# Reading a nanobody interface, mutant by mutant

The starting design is a 124-residue nanobody that lays its CDR2 and CDR3 loops against the strands of a YhcH/YjgK/YiaL family protein from Bacteroidota. Every structure and outcome here is computed, and none is measured.

Target sequence: MVTQNPTKNYDSTEWESHKKYIDLQYVISGEEKIAVHPITKLKITKPYDASKDIVNYSGEGNIYTNVPETFFLFFPSDGHRPNITTGGNKADKKIIIKIRYAN

Starting nanobody: QVQLQESGGGLVQAGGSLRLSCAASGRTSSINAMGWFRQAPGKEREFVATVILIVGLTVYADFVKGRFTLSRDNAKNMVYLQMNSLKPEDTAVYYCGAWPGDIIPLGPDGVDYWGQGTQVTVSS

Here is the predicted structure of the unmutated complex.
């Protein structure tokens, strides 16, 4: 999936994880920050939605910058909070690919 | 629309090697992953290997890890499956598949485009 969205202030973003899939996020252009933390150290705020393969959380984690021609892989144990602005209302364009994790 | 054409199949003795090729044509920029499946007589089509084209990440079925190597040439819209240490159990029709979607299920049900298949026969 190719997305092209404005990045958001940290407080307007959400922690998430997936149970069925590895989440690959590759930035084509622009940049965004991503927070990462093990899900065992985050507090669930929305329980698992099997139709969307998503859990949502609250908490804190380490923040990294995802720049063009780089990517992140998030396994089911990796909580991630993407789409955080590096400044202002800048947008970025990225590819999101879900890869089946073993059942 | 995407068309896939396999080549490189044939007859080989156990322990031998073959290199399969898959050429993609048409709207190839919409493809996120390409890979290989196989189907032996009387069996379901099963996953062998896939590559995520933009980053080169490869995924292998457990049975073929270490014996097969998947590689890509994005400029030529080609993927290659180098098959070493072949066993009679590897005898099957090998199909190239492609995924334009953002979900890579590692099973045949999620593949949008198939080639015609190429026969690999490994004699004992």
């Amino acid at each position: 999936m190719v997305t092209q969205n404005p990045t958001k202030n940290y407080d307007s973003t959400e922690w998430e994880s997936h149970k069925k899939y590895i989440d690959l996020q590759y930035v084509i252009s622009g940049e965004e920050k991503i927070a990462v933390h093990p899900i065992t150290k985050l507090k669930i705020t929305k329980p698992y939605d099997a139709s969307k393969d998503i859990v949502n959380y609250s908490g804190e984690g380490n923040i990294y910058t995802n720049v063009p021609e780089t990517f992140f892989l998030f396994f089911p144990s990796d909580g991630h909070r993407p789409n955080i602005t590096t400044g202002g209302n800048k947008a970025d364009k990225k590819i999101i690919i879900k890869i089946r994790y073993a059942n | 629309q995407v068309q896939l054409q396999e080549s490189g199949g044939g007859l080989v003795q156990a322990g031998g090697s073959l290199r399969l090729s898959c050429a993609a044509s048409g709207r190839t920029s919409s493809i996120n992953a390409m890979g290989w499946f196989r189907q032996a007589p009387g069996k379901e089509r099963e996953f062998v290997a896939t590559v995520i084209l933009i980053v080169g990440l490869t995924v292998y079925a457990d049975f073929v890890k270490g014996r097969f190597t998947l590689s890509r040439d994005n400029a030529k819209n080609m993927v290659y499956l180098q098959m070493n240490s072949l066993k009679p159990e590897d005898t099957a029709v090998y199909y190239c598949g492609a995924w334009p979607g953002d979900i890579i299920p590692l099973g045949p049900d999620g593949v949008d485009y198939w080639g015609q298949g190429t026969q690999v026969t490994v004699s004992s």

Numbering runs sequentially along each chain, not by an antibody scheme. In CDR2, I52 rests on target I99, I54 on target Y26, V55 on target Y26 and F71, and L57 on target L73. In CDR3, D102 and I104 form backbone hydrogen bonds with target K98, and I104 also with target R100. I103 lies against target Y21 and K98, I104 against target I97 and I99, and L106 against target I99 and R100.

All replacements are in the nanobody. Each mutant is built from, and compared with, the best design so far, called the parent.

## Mutant 1

Problem: What does I103→Y, in CDR3, do to predicted binding?

Solution: Predicted binding is stronger, and this becomes the parent. Tyrosine keeps isoleucine's partners, target Y21 and K98. Its broad ring may cover the neighbouring aromatic ring and lysine's carbon chain more fully.

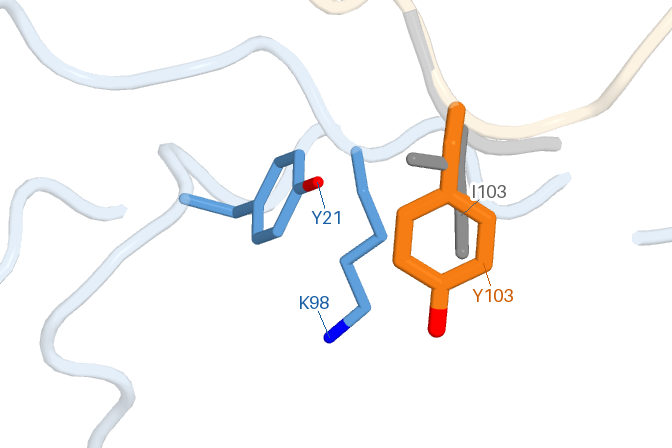
I103→Y beside target Y21 and K98, with the old side chain gray, the new one orange and target residues blue. In every panel, a dashed line is a polar contact in that particular model; the discussion ignores those that don't recur across predictions.

## Mutant 2

Problem: How does Y103→L + L106→Y, exchanging two CDR3 side chains, fare?

Solution: It ranks far worse and is dropped. The parent's Y103 meets target Y21 and K98, and its L106 meets target I99. The mutant cannot be placed reliably, leaving neither replacement individually to blame.

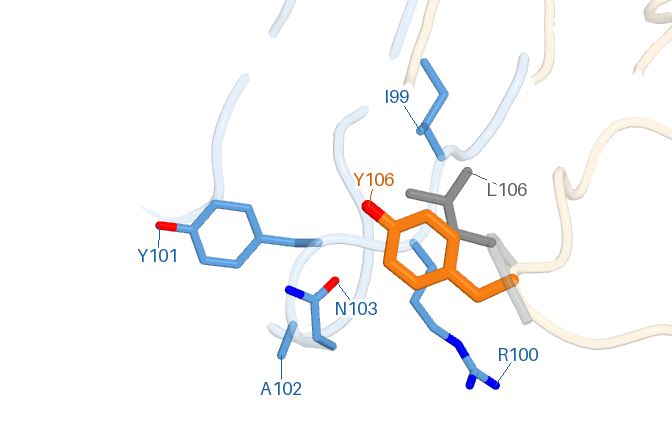
L106→Y with target I99, R100, Y101, A102 and N103.

## Mutant 3

Problem: What follows from I52→V + Y103→V, one valine in each binding loop?

Solution: Predicted affinity decreases, so the parent stays. I52 sat against target I99, whereas V52 only grazes target L24, I97 and I99. V103 still meets target Y21 and K98, and I104 gains contact with target I97. The smaller side chains probably fill the interface less well.

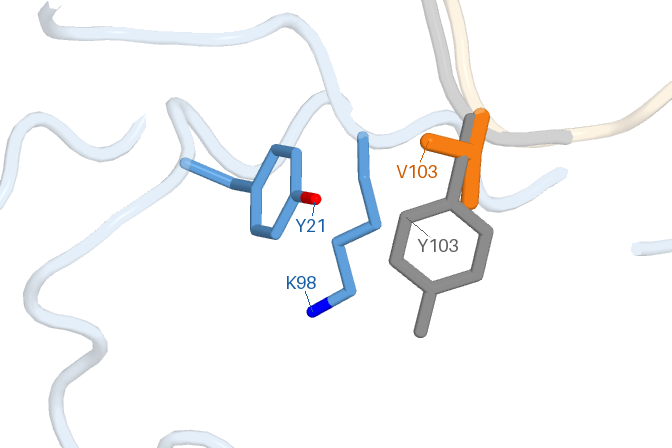
Y103→V beside target Y21 and K98.

## Mutant 4

Problem: How does CDR3 respond to the positive charges of Y103→K + L106→R?

Solution: Predicted binding is much weaker, and the pair is discarded. No dependable pose emerges. Side chains that covered target Y21, K98 and I99 become cations near target K98 and R100, so repulsion is plausible.

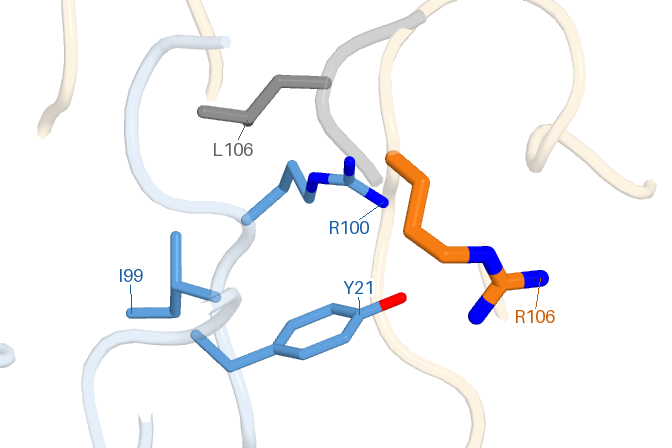
L106→R laid onto the parent's pose, with target Y21, I99 and R100.

## Mutant 5

Problem: Where does I104→V + P105→R, in mid-CDR3, rank?

Solution: It ranks far worse and is set aside, with its placement uncertain. In the parent, I104 touches target I99 and pairs with the backbone of target K98 and R100, while P105 skims R100. Reduced hydrophobic bulk or two adjacent arginines could be responsible.

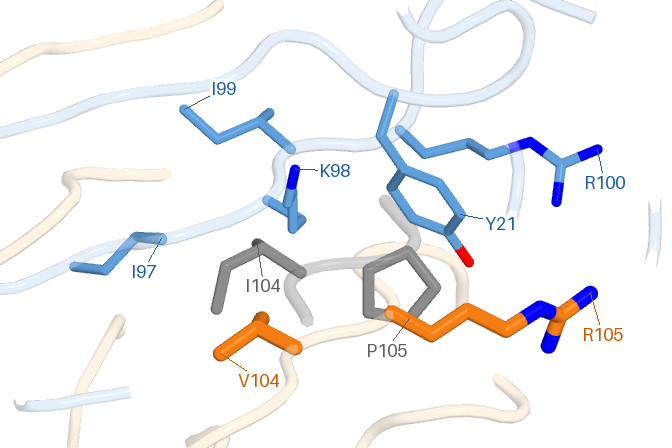
I104→V + P105→R laid onto the parent's pose, with target Y21, I97, K98, I99 and R100.

## Mutant 6

Problem: What comes of I104→L + L106→T?

Solution: Predicted affinity decreases sharply, and the parent stands. Both original side chains lean on target I99, and the mutant has no trustworthy pose. Leucine favors strand geometry less than isoleucine, and threonine offers less hydrophobic surface; either might matter.

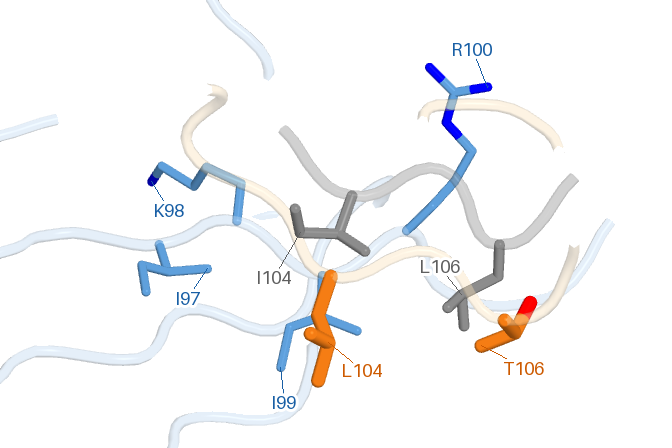
I104→L + L106→T with target I97, K98, I99 and R100.

## Mutant 7

Problem: What is the effect of D102→S, which removes a charge from CDR3?

Solution: The mutant ranks far worse and is not kept. D102 touches target M1, hydrogen-bonds to its backbone and pairs with the backbone of target K98. With serine, the complex is no longer modelled convincingly. Perhaps the loop needs some negative charge near this basic strand.

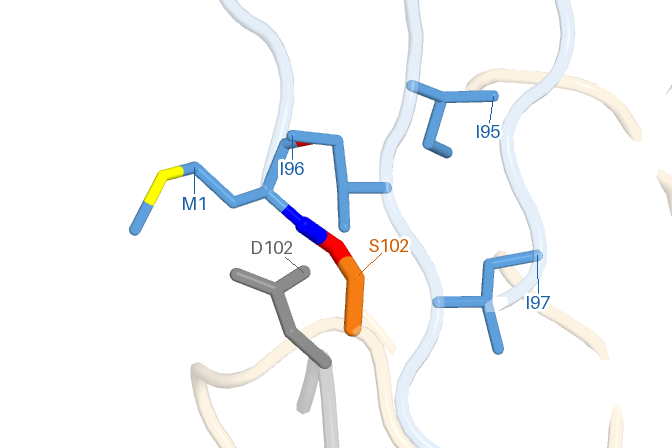
D102→S with target M1, I95, I96 and I97.

## Mutant 8

Problem: How does Y103→I + I104→K compare with the parent?

Solution: Predicted binding is far weaker, so the parent remains. No credible pose is found. The starting design had one with I103, which implicates the lysine: it probably suits the hydrophobic spot beside target I99 poorly.

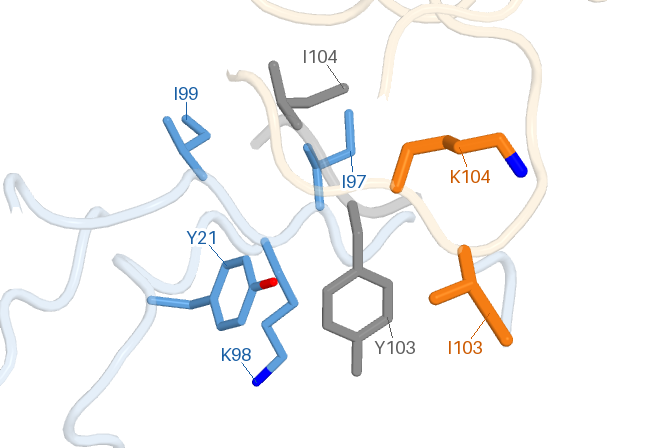
Y103→I + I104→K laid onto the parent's pose, with target Y21, I97, K98 and I99.

## Mutant 9

Problem: What does L106→Y do by itself?

Solution: It ranks worse and is left behind. Leucine lay against target I99, while tyrosine lies against target R100 and A102, and I104 picks up target I97. In this loop, the new contacts apparently do not repay the lost one. Because the pose survives, Y103→L probably contributed to the larger loss in mutant 2.

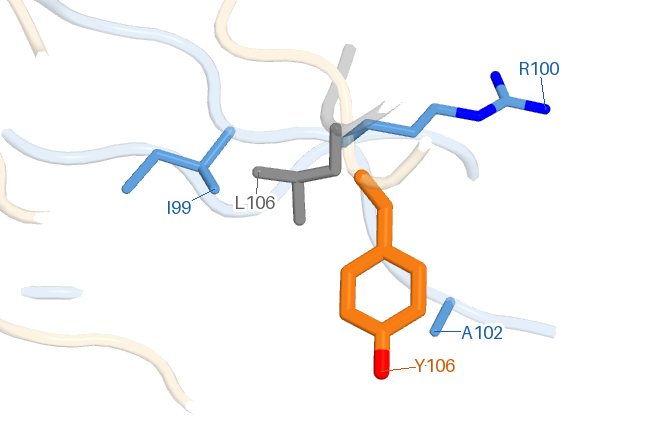
L106→Y with target I99, R100 and A102.

## Mutant 10

Problem: How is predicted affinity affected by V55→Q in CDR2?

Solution: Predicted affinity decreases greatly, and valine stays. V55 nestles against target Y26 and F71, but the glutamine mutant finds no reliable position. A longer, polar side chain seems ill suited to this aromatic patch.

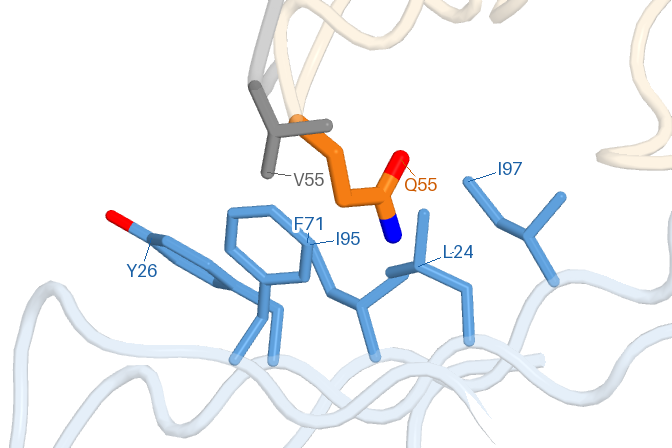
V55→Q laid onto the parent's pose, with target L24, Y26, F71, I95 and I97.

## Mutant 11

Problem: What happens when CDR2 carries I54→T + L57→V?

Solution: The design ranks far worse and is dropped. I54 covered target Y26 and L57 covered target L73; now the binding arrangement is unresolved. Both replacements trim hydrophobic surface, a likely cause, though their shares cannot be separated.

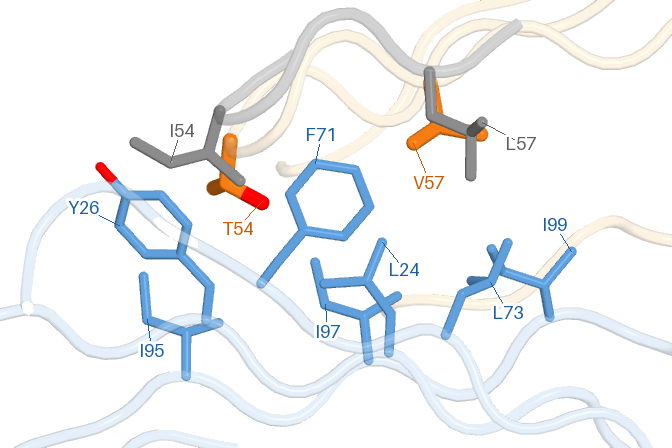
I54→T + L57→V laid onto the parent's pose, with target L24, Y26, F71, L73, I95, I97 and I99.

## Mutant 12

Problem: What does P105→S, which removes a CDR3 proline, bring?

Solution: Predicted affinity increases, giving a new parent. Proline brushed target R100, and serine merely brushes target R100 and A102. Its neighbours change more: I104 gains target I97, while L106 gains target Y101 and a backbone hydrogen bond with target R100. Without the proline ring, the loop may follow the target strand further.

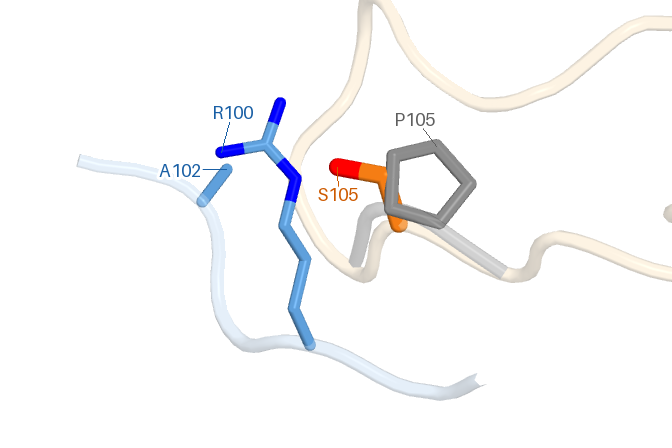
P105→S with target R100 and A102.

## Mutant 13

Problem: How does I52→L + L106→A, spanning both loops, turn out?

Solution: Predicted binding is much weaker, and neither replacement is kept. I52 and L106 both touched target I99, with L106 also reaching target Y101. The mutant's placement is doubtful, possibly because altered branching and a shortened side chain leave I99 poorly covered.

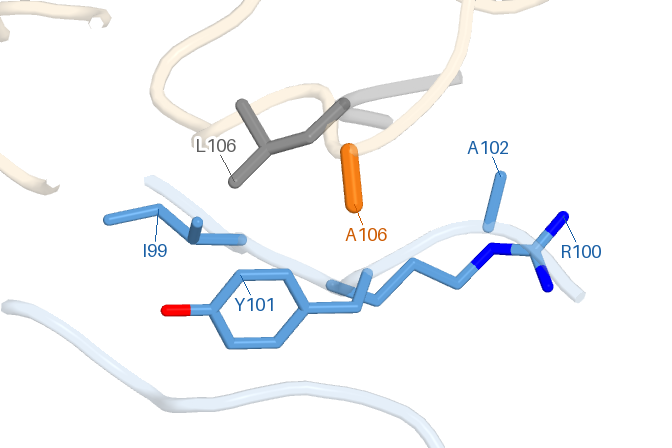
L106→A laid onto the parent's pose, with target I99, R100, Y101 and A102.

## Mutant 14

Problem: What results from D102→S + S105→D, which moves a charge along CDR3?

Solution: This mutant ranks better and becomes the parent. S102 preserves aspartate's interactions with target M1 and K98. Where S105 made only glancing contact, D105 forms a salt bridge with target R100 and both touches and hydrogen-bonds to target Y21. Since D102→S alone fared badly in an earlier parent, the relocated charge plausibly makes serine acceptable.

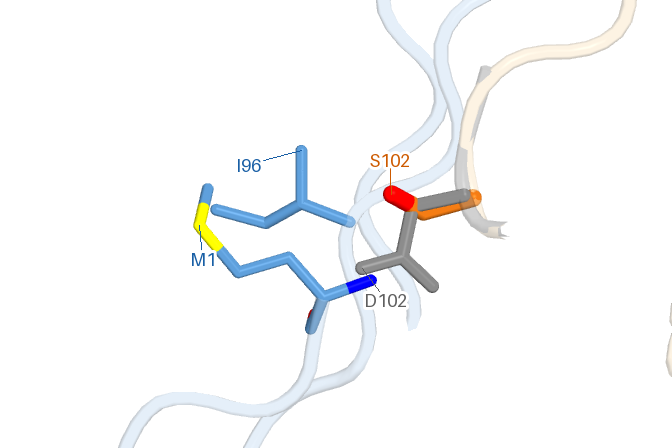
D102→S with target M1 and I96.

## Mutant 15

Problem: What do the CDR3 replacements P100→T + L106→Y do together?

Solution: Predicted binding is stronger, and both are carried forward. Binder position 100 has no lasting target contact before or after. Y106 hydrogen-bonds to the backbone of target R100, as L106 did, and still lies against that residue, but trades target Y101 for target N103. Binder N32 gains target I97, while binder V59 loses target Y101. Tyrosine ranked worse in mutant 9, so the remodelled loop may accommodate it better, or T100 may supply the gain.

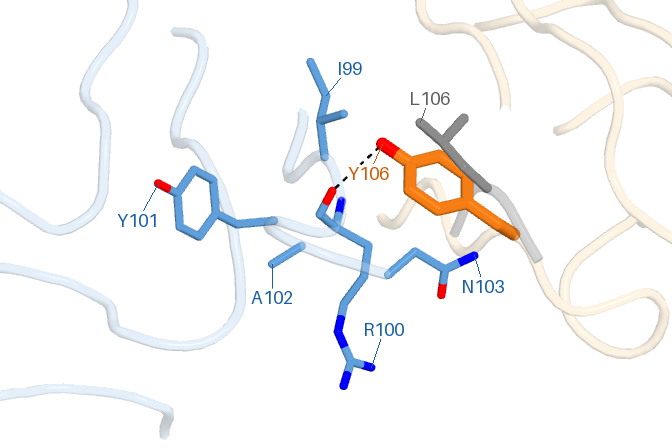
L106→Y with target I99, R100, Y101, A102 and N103.

## Mutant 16

Problem: What does the bulk of L53→W do in CDR2?

Solution: Predicted affinity is essentially unchanged, so the parent is retained. Neither side chain engages the target consistently, which probably explains the indifference. I54 gains contact with target I95, without evident benefit.

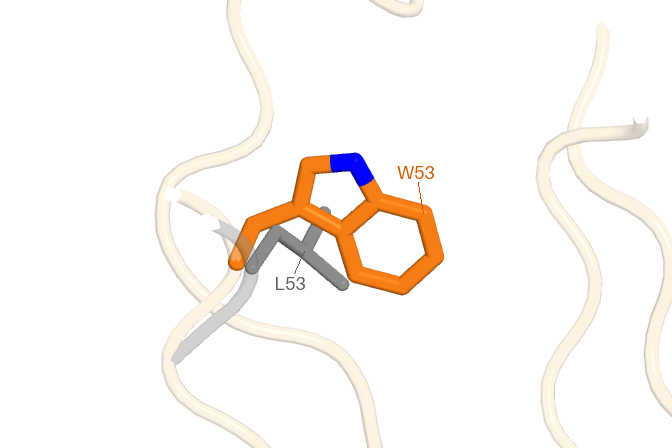
L53→W, with no target residue close enough to draw.

## Mutant 17

Problem: How does G110→E, another negative charge in CDR3, fare?

Solution: It ranks about the same and is not adopted. Neither glycine nor glutamate holds a target contact, although D105 lies more closely against target R100. An acid seems to add little without a partner in reach.

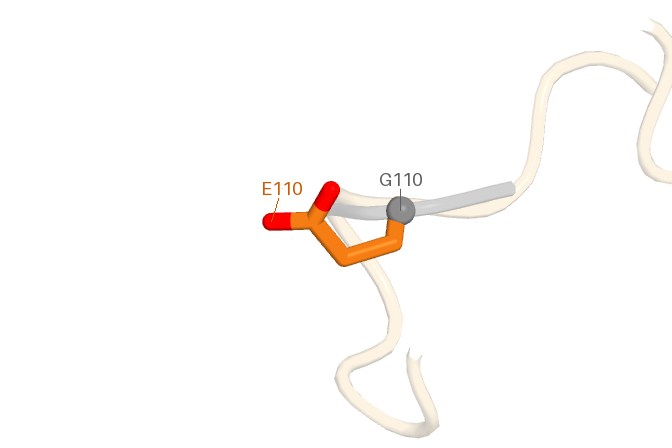
G110→E, with no target residue close enough to draw.

## Mutant 18

Problem: What happens when Y103→I + Y106→L restores two starting residues?

Solution: Predicted affinity decreases steeply, and both tyrosines stay. I103 keeps target Y21 but loses target K98. L106 still engages target R100 and swaps target N103 for target Y101. Binder N32 leaves target I97, and D105 loses its contact and hydrogen bond with target Y21. One or both rings may help position these other residues.

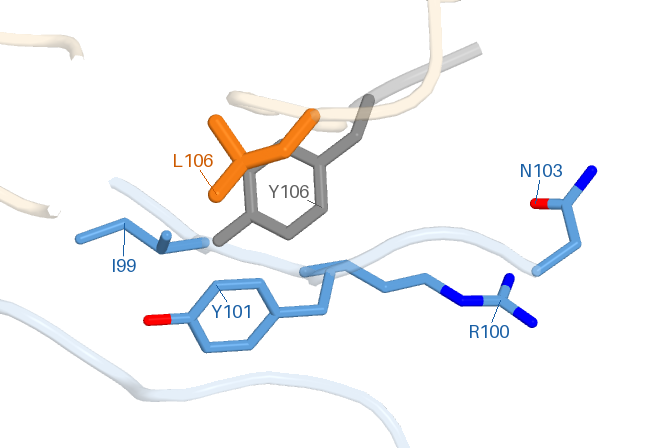
Y106→L with target I99, R100, Y101 and N103.

## Mutant 19

Problem: Where does I54→G + Y103→L leave the design?

Solution: It ranks far worse and is discarded. Glycine scarcely reaches target Y26, which isoleucine covered. L103 retains target Y21 and K98, but N32 loses target I97 and D105 no longer rests against target Y21. Both replacements remove bulk from the interface, and either could account for the loss.

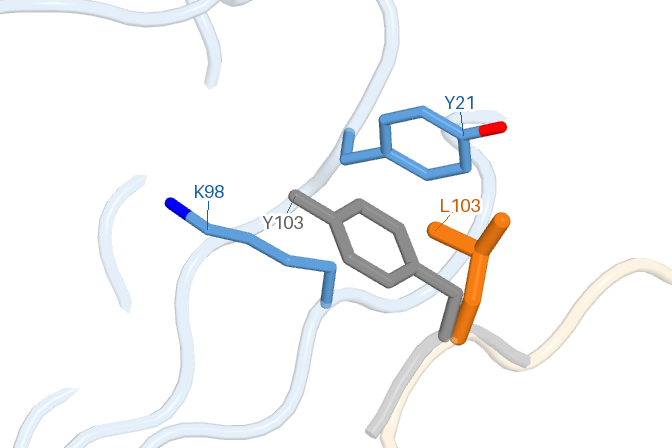
Y103→L beside target Y21 and K98.

## The resulting design

The best design is mutant 15, which differs from the start by P100→T + D102→S + I103→Y + P105→D + L106→Y. It ranks far better than the starting design, and its interface is predicted with confidence.

Final nanobody: QVQLQESGGGLVQAGGSLRLSCAASGRTSSINAMGWFRQAPGKEREFVATVILIVGLTVYADFVKGRFTLSRDNAKNMVYLQMNSLKPEDTAVYYCGAWTGSYIDYGPDGVDYWGQGTQVTVSS

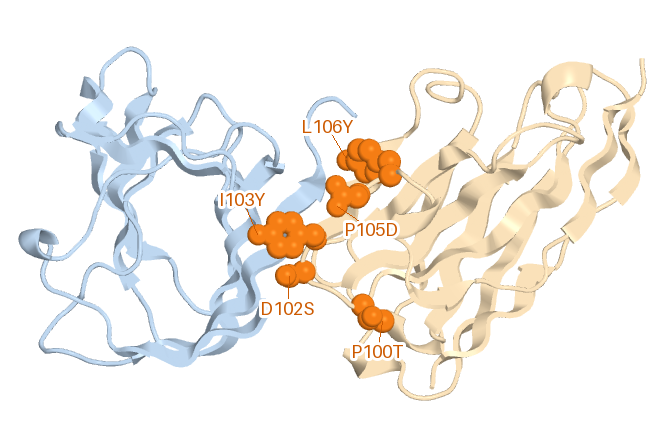
The whole final complex, with the target pale blue, the binder pale orange and side chains that differ from the start as orange spheres.

## What this target wants

The predictions favor hydrophobic CDR2 side chains, binder I52, I54, V55 and L57, over target I99, Y26, F71 and L73. Mutants that shrink them or make them polar rank worse, though only V55 is changed alone.

In CDR3, they favor backbone pairing with target K98 and R100, with isoleucine at binder 104 covering target I97 and I99. Binder 103 does best as tyrosine against target Y21 and K98. Binder 105 does better without proline, and aspartate there reaches both target Y21 and R100. Serine at 102 and tyrosine at 106 depend on context: they appear in improved designs only with D105 present, and the tyrosine only alongside T100.

The predictions argue against positive charges at binder 103 to 106 and against small side chains at 106, although those mutants all carry paired replacements. Added bulk at binder 53 or charge at 110, neither in steady contact with the target, brings no predicted gain.